Mutating a minibinder against a VapC family toxin

Target, a type II toxin-antitoxin system VapC family toxin from a Bacillota bacterium: MVAVKVIDANIILRFLTNDLPEQANQAASLLQKLEEGMERAWLPDLFLTDIIWVLEGYYQQPRTQIREWITTILSLPGLEFSNKEIALTALDLYVENKIDWSDAFTASQMLAGGIKEIISFDQHFDRVKGVTRIEP

Starting binder, 80 residues: NEERRRRDREEWERIKERVEEIARKAVEEALDKDPRASFFAVMEAARDEIVAQIGVSNPNLMIQVFLVILHIFEEVRRRR

The two are predicted to dock like this:
Amino acid sequence: MVAVKVIDANIILRFLTNDLPEQANQAASLLQKLEEGMERAWLPDLFLTDIIWVLEGYYQQPRTQIREWITTILSLPGLEFSNKEIALTALDLYVENKIDWSDAFTASQMLAGGIKEIISFDQHFDRVKGVTRIEP
Amino acid sequence: NEERRRRDREEWERIKERVEEIARKAVEEALDKDPRASFFAVMEAARDEIVAQIGVSNPNLMIQVFLVILHIFEEVRRRR
Repeated sequence: MVAVKVIDANIILRFLTNDLPEQANQAASLLQKLEEGMERAWLPDLFLTDIIWVLEGYYQQPRTQIREWITTILSLPGLEFSNKEIALTALDLYVENKIDWSDAFTASQMLAGGIKEIISFDQHFDRVKGVTRIEP
Repeated sequence: NEERRRRDREEWERIKERVEEIARKAVEEALDKDPRASFFAVMEAARDEIVAQIGVSNPNLMIQVFLVILHIFEEVRRRR
């Protein structure tokens, strides 16, 4: 673990939307450094959630396009994230099984950790192979 | 609202072929000059050319523009 800076959700969003060109250019410069390995930054789980929520809700982007962008961002060598494999699996659940992001991420964590049961009233978890939903 | 979504779809349909053509030329030129060019540097150059020639500023359309650039970059890089 060597990241010494946090990258905020608005850096990614400013780049993708280009709605403030000067800030979009600054964001692009940082992303280029992350791509080249010249900079390291940590993207917290909650900020990734914020990015996805804004892209889907505010910008009305299809989940398949959101998956493409998040996969591209997570592939940057200088970008640190808690567990990129868990996030990639969660993106597939989010897109293919139509499970909201927080539940998809949780289900992916369960699968990776061998945790098979979830106490939940949300029937959407029934869509995840390897996860068994039980009610209290 | 529904009217804005319709206008966005109509604008995208009007420009999407030009966006693809401009993006492909920009990506190919950048990779011809520097086969190791950074993805984000190539994307920025293609974006600037598209904005200069077409004048797109709508954030929702810009996200679609960037997706077109991404797909073209991956295609061109793969062939090389």

The site combines hydrophobic target residues (F15, L16, L31, W69, L76) with polar ones (N18, N25, Q32, E35, Q61, Q65, E68). The binder meets it mainly with helices 2 and 3. All structures and effects here come from a structure prediction model rather than measurement, and real binding may differ. Each trial makes a mutation in the parent sequence, the best binder so far, and is judged against it.

1. Binder F39, in helix 2, hydrogen bonds through its backbone to target E35. What does F39→D do? Prediction: The mutation greatly destabilizes the complex, leaving no reliable binding pose. Aspartate may be repelled by the nearby E35, and losing the aromatic ring may also matter.

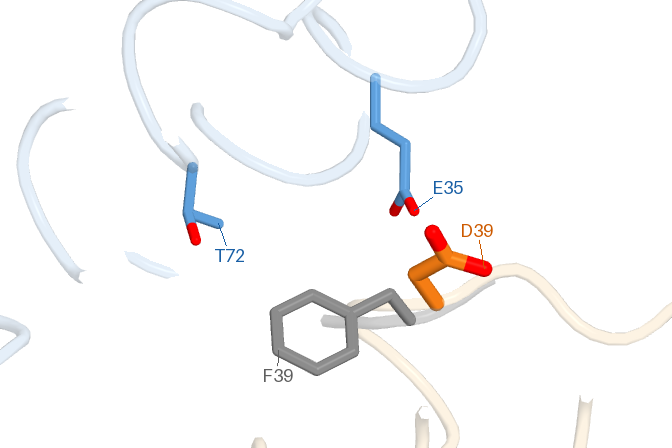
F39→D overlaid on the parent pose near target E35 and T72, with the old side chain gray, the new one orange and target residues blue. Dashes in these pictures mark polar contacts in a single prediction; some don't hold up in repeat predictions, and the text doesn't count them.

2. Binder F40, in helix 2, rests against target F15, L31, Q32, E35 and L76, and its backbone hydrogen bonds to E35. How does F40→N fare? Prediction: The complex is far less stable, and the binder cannot be placed with confidence. A small polar amide probably cannot fill this largely hydrophobic patch.

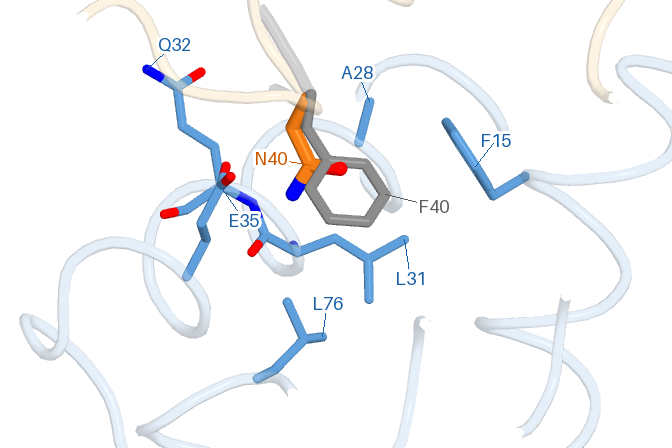
F40→N overlaid on the parent pose, among target F15, L31, Q32, E35 and L76.

3. In helix 3, binder F66 contacts target F15, L16 and W69. What follows from F66→I? Prediction: Stability is about the same, and the parent sequence stays. Isoleucine reaches the same target residues, which suggests that an aromatic ring is not required here.

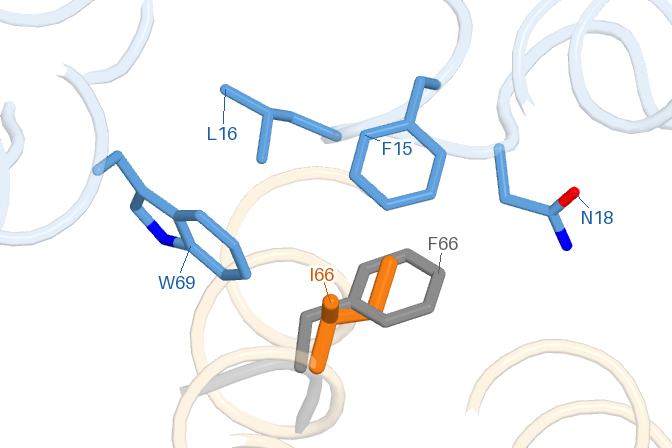
F66→I beside target F15, L16, N18 and W69.

4. Binder N60, early in helix 3, lies against target Y59. What is the effect of N60→H? Prediction: There is no appreciable change, so the mutation is not kept. Histidine also lies against Y59, and either polar side chain seems able to supply this contact.

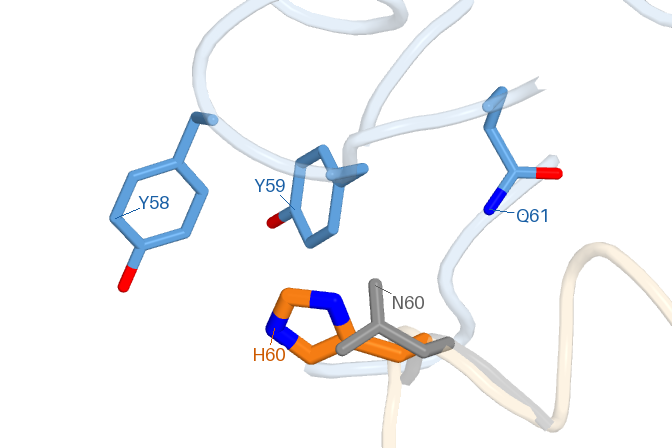
N60→H near target Y58, Y59 and Q61.

5. From helix 2, binder M43 touches target F15 and W69. What happens with M43→E? Prediction: Glutamate strongly destabilizes the complex, and no dependable pose emerges. The likely cost is burying a negative charge against aromatic rings that suit a flexible, nonpolar side chain.

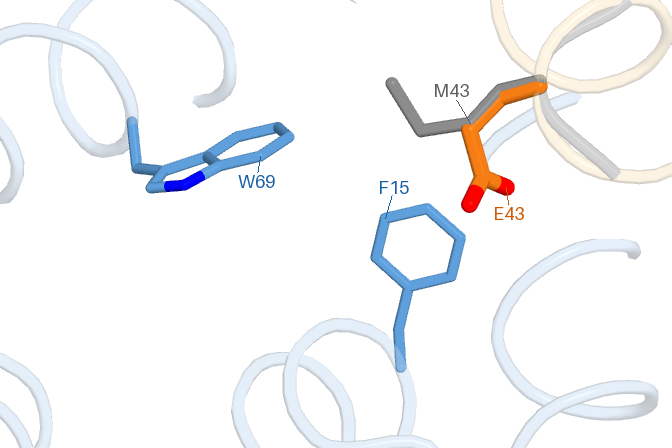
M43→E overlaid on the parent pose, with target F15 and W69.

6. Binder L70, in helix 3, only grazes target T72. How does the complex respond to L70→V? Prediction: It is greatly destabilized. Valine contacts target W69, while binder L67 loses touch with target E68. These shifts hardly explain so large an effect, though valine's weaker preference for helices may contribute.

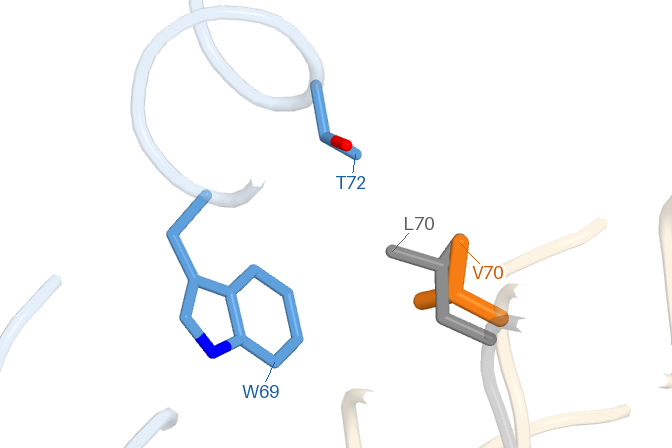
L70→V beside target W69 and T72.

7. Binder F66 sets its ring against target F15, L16 and W69. What does F66→N do? Prediction: Stability is essentially unchanged, and the parent sequence is retained. Asparagine touches W69 and hydrogen bonds to the backbone of L16. That bond may offset the lost packing, or the ring may contribute little to begin with.

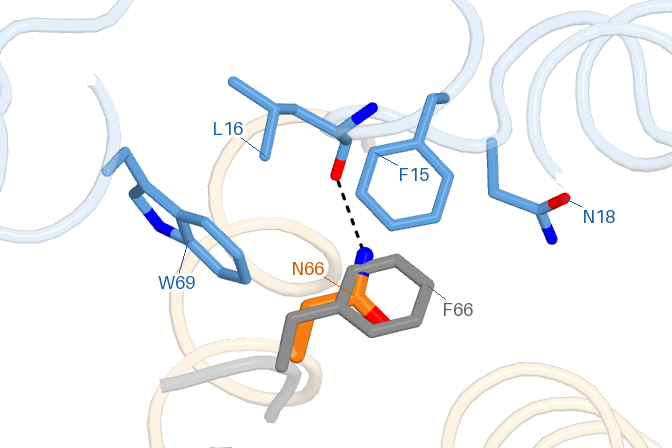
F66→N with target F15, L16, N18 and W69.

8. Binder R47, in helix 2, hydrogen bonds to target N18 and N25. What comes of reversing its charge with R47→E? Prediction: The complex is severely destabilized, with the binder's position left uncertain. Glutamate is shorter and lacks arginine's hydrogen bond donors, so it probably cannot maintain these links.

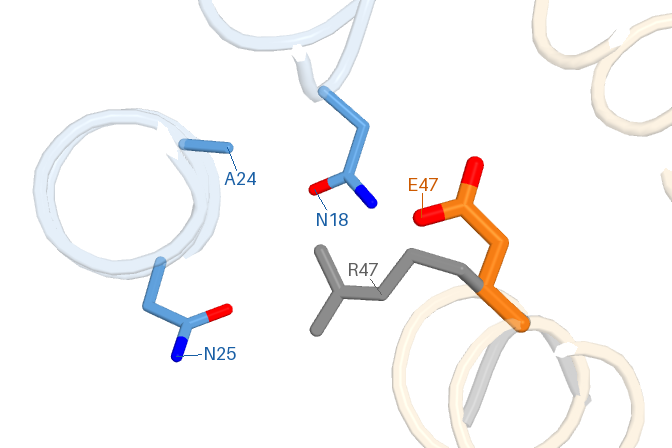
R47→E overlaid on the parent pose, near target N18, A24 and N25.

9. Binder L67, in helix 3, leans on target Q65 and E68. How does L67→N fare? Prediction: The mutation greatly stabilizes the complex and becomes part of the parent sequence. Asparagine hydrogen bonds to target Q61, Q65 and W69 while still resting against Q65. Among other shifts, binder H71 gains a hydrogen bond to target Q65, and binder F39 reaches target T72. The amide appears to satisfy polar groups that leucine cannot pair with.

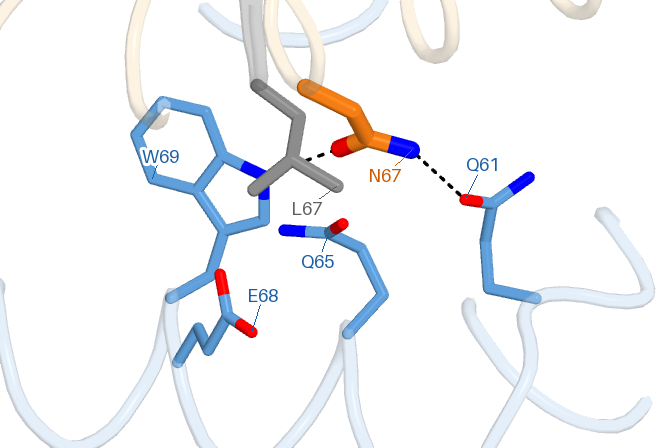
L67→N among target Q61, Q65, E68 and W69.

10. In the loop before helix 2, binder S38 touches target Q32 and hydrogen bonds to target E35. What happens with S38→A? Prediction: A large destabilization follows. Alanine only brushes target E35 and E36, and binder F39 and F40 lose packing against target W69 and E35, respectively. The serine hydroxyl probably helps seat the start of helix 2.

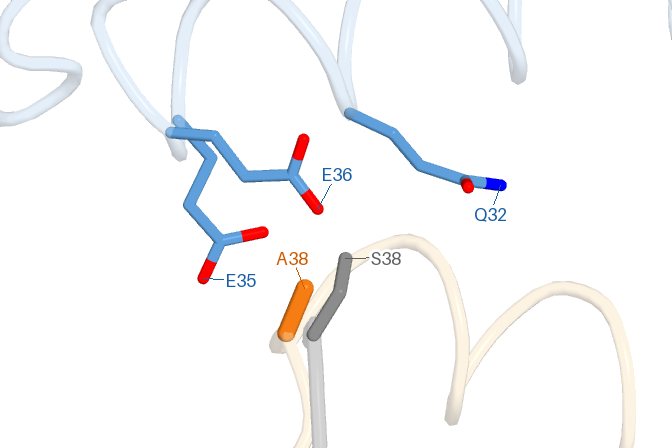
S38→A near target Q32, E35 and E36.

11. In the current parent sequence, binder L70 rests on target W69. What is the effect of L70→Q? Prediction: It destabilizes the complex. Glutamine keeps the W69 contact and adds a hydrogen bond to target T72, but binder F39 parts from W69. Taken with the valine result, this suggests that leucine's shape and nonpolar character together are worth more than the added bond.

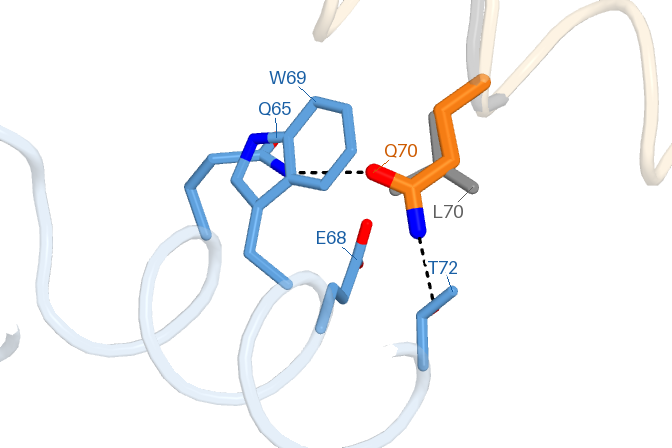
L70→Q with target Q65, E68, W69 and T72.

12. Binder F40 still sits among target F15, L31, Q32, E35 and L76. What follows from F40→M? Prediction: The complex is strongly destabilized. Methionine retains most of these neighbors, adds target A28 and makes a backbone hydrogen bond to E35, but misses L76. Binder S38 and F39 also lose packing against target Q32 and W69, respectively. A flexible chain seems a poor substitute for the broad, rigid ring, even though both are hydrophobic.

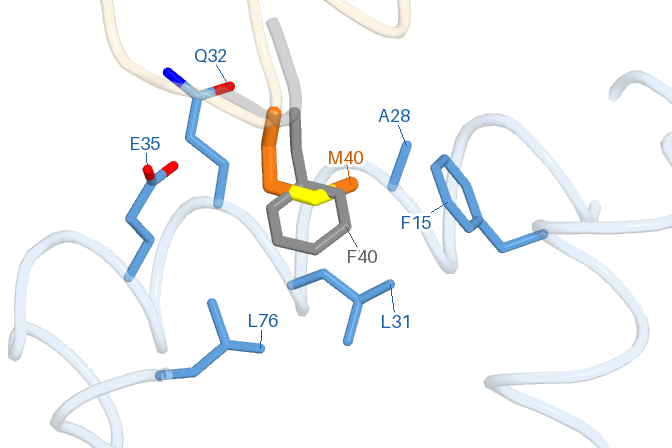
F40→M among target F15, A28, L31, Q32, E35 and L76.

13. What does F40→Q do at the same binder position, where the ring spans the target patch around F15, L31 and L76? Prediction: It greatly destabilizes the complex, and no trustworthy pose is found. As asparagine and methionine also fare badly, the patch likely favors both the nonpolar surface and the shape of phenylalanine.

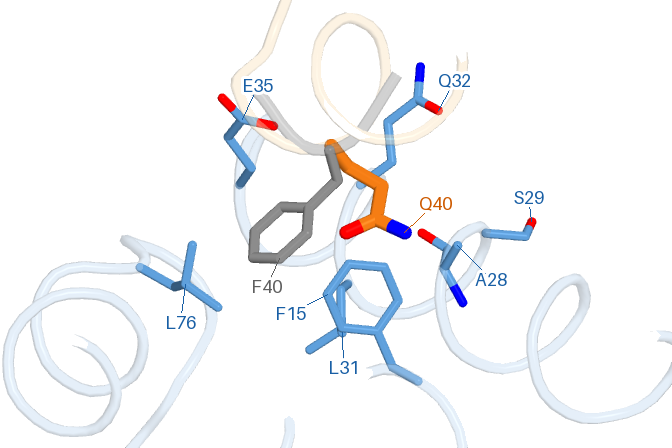
F40→Q overlaid on the parent pose, with target F15, L31, Q32, E35 and L76.

14. Binder N67 hydrogen bonds to target Q61, Q65 and W69. How does the complex respond to N67→A? Prediction: Its stability falls steeply. Alanine scarcely reaches Q65 and W69, and binder H71 loses its hydrogen bond to Q65. Asparagine's advantage therefore seems to come from its polar bonds, rather than simply from being smaller than leucine.

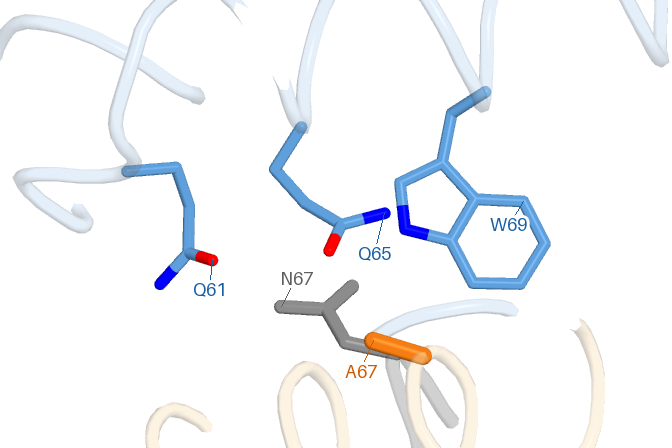
N67→A beside target Q61, Q65 and W69.

15. Binder I63, in helix 3, nestles against target L16, T17, Y59 and Q61. What comes of I63→V? Prediction: The complex is about as stable as before, and isoleucine stays. Valine gives up L16 but holds the other contacts, so a slightly shorter branched side chain appears sufficient.

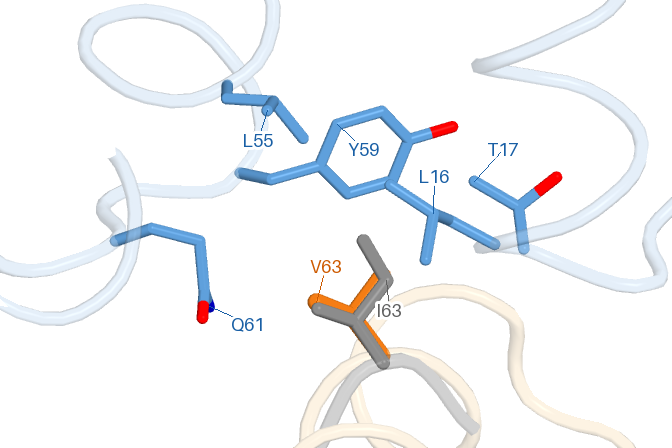
I63→V among target L16, T17, L55, Y59 and Q61.

16. The amide of binder N67 links to target Q61, Q65 and W69. How does N67→P fare? Prediction: Proline destabilizes the complex by a wide margin. It touches Q65 and W69 but, like leucine and alanine, makes none of the hydrogen bonds. It may also distort helix 3.

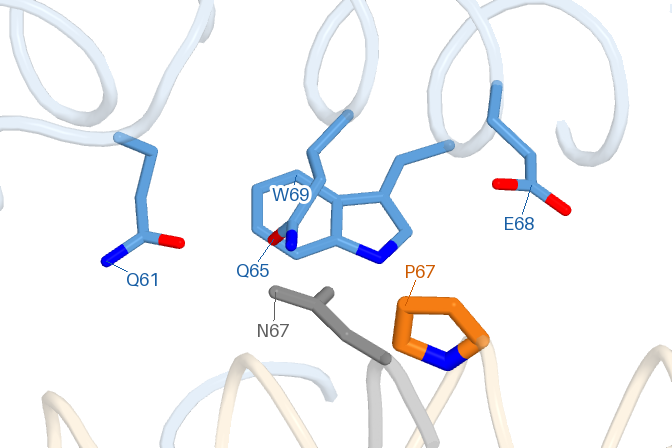
N67→P with target Q61, Q65, E68 and W69.

17. At the start of helix 3, binder P59 contacts target T17 and D19. What is the effect of P59→L? Prediction: The complex is greatly destabilized, and the binder has no well-defined placement. Proline's compact, rigid ring may set the start of the helix where the longer leucine fits poorly.

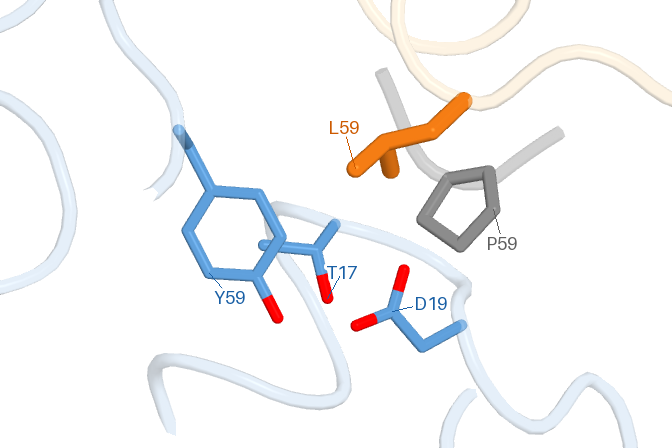
P59→L near target T17, D19 and Y59.

18. Binder F66 still meets target F15, L16 and W69. What happens with F66→A? Prediction: The mutation stabilizes the complex and is kept. Alanine retains only W69, and binder F39 loses target T72. Elsewhere in helix 2, however, binder M43 regains target F15, binder E44 meets target N25, and binder R47 hydrogen bonds to the backbone of target F15. Removing bulk may let that helix settle closer. The midsized isoleucine and asparagine make little difference here, but their trials lack binder N67, so size may not be the whole explanation.

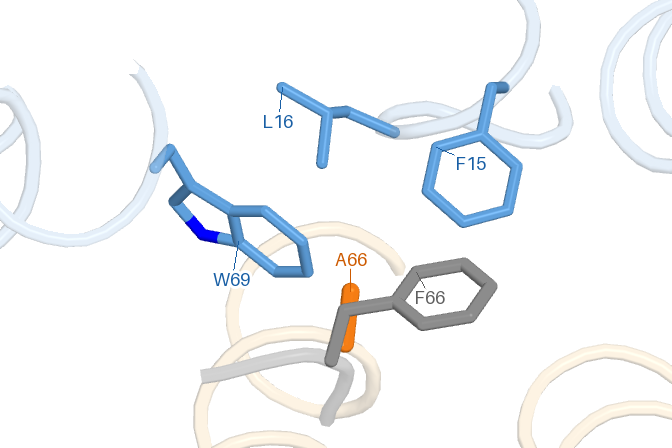
F66→A beside target F15, L16 and W69.

The best design carries F66→A/L67→N and is predicted to form a far more stable complex than the starting binder, with a confidently modelled interface.

Final binder: NEERRRRDREEWERIKERVEEIARKAVEEALDKDPRASFFAVMEAARDEIVAQIGVSNPNLMIQVANVILHIFEEVRRRR

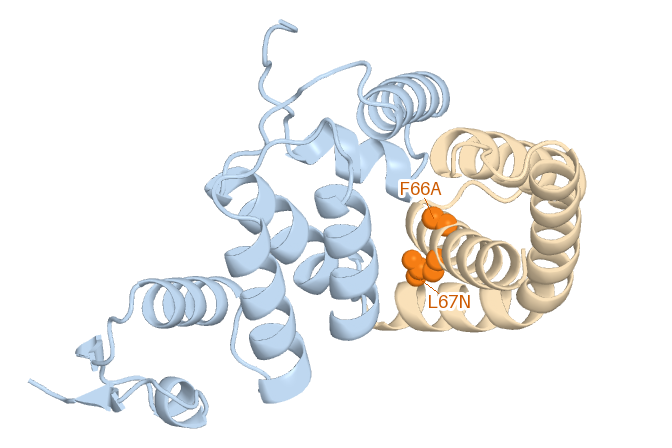
The whole final complex, with the target pale blue, the binder pale orange and the side chains of F66→A/L67→N as orange spheres.

Against this target, the predictions favor a hydrophobic core flanked by well-placed hydrogen bonds. On binder helix 2, that means phenylalanine at 40 for the patch around target F15, L31 and L76, with nonpolar F39 and M43 against target W69. The binder's main polar links are S38 to target E35, R47 to target N25 and the F15 backbone, and N67 to target Q61, Q65 and W69. On binder helix 3, the predictions also favor proline at 59, isoleucine or valine at 63, leucine at 70 and, alongside N67, a small alanine at the otherwise tolerant position 66. Binder position 60 accepts asparagine or histidine.

In the binder, the predictions argue against acidic residues at 39, 43 and 47, polar or flexible replacements for the ring at 40, and removal of the hydrogen bonding side chains at 38 and 67. They also disfavor leucine at 59 and valine or glutamine at 70, where even an added contact comes with lower predicted stability.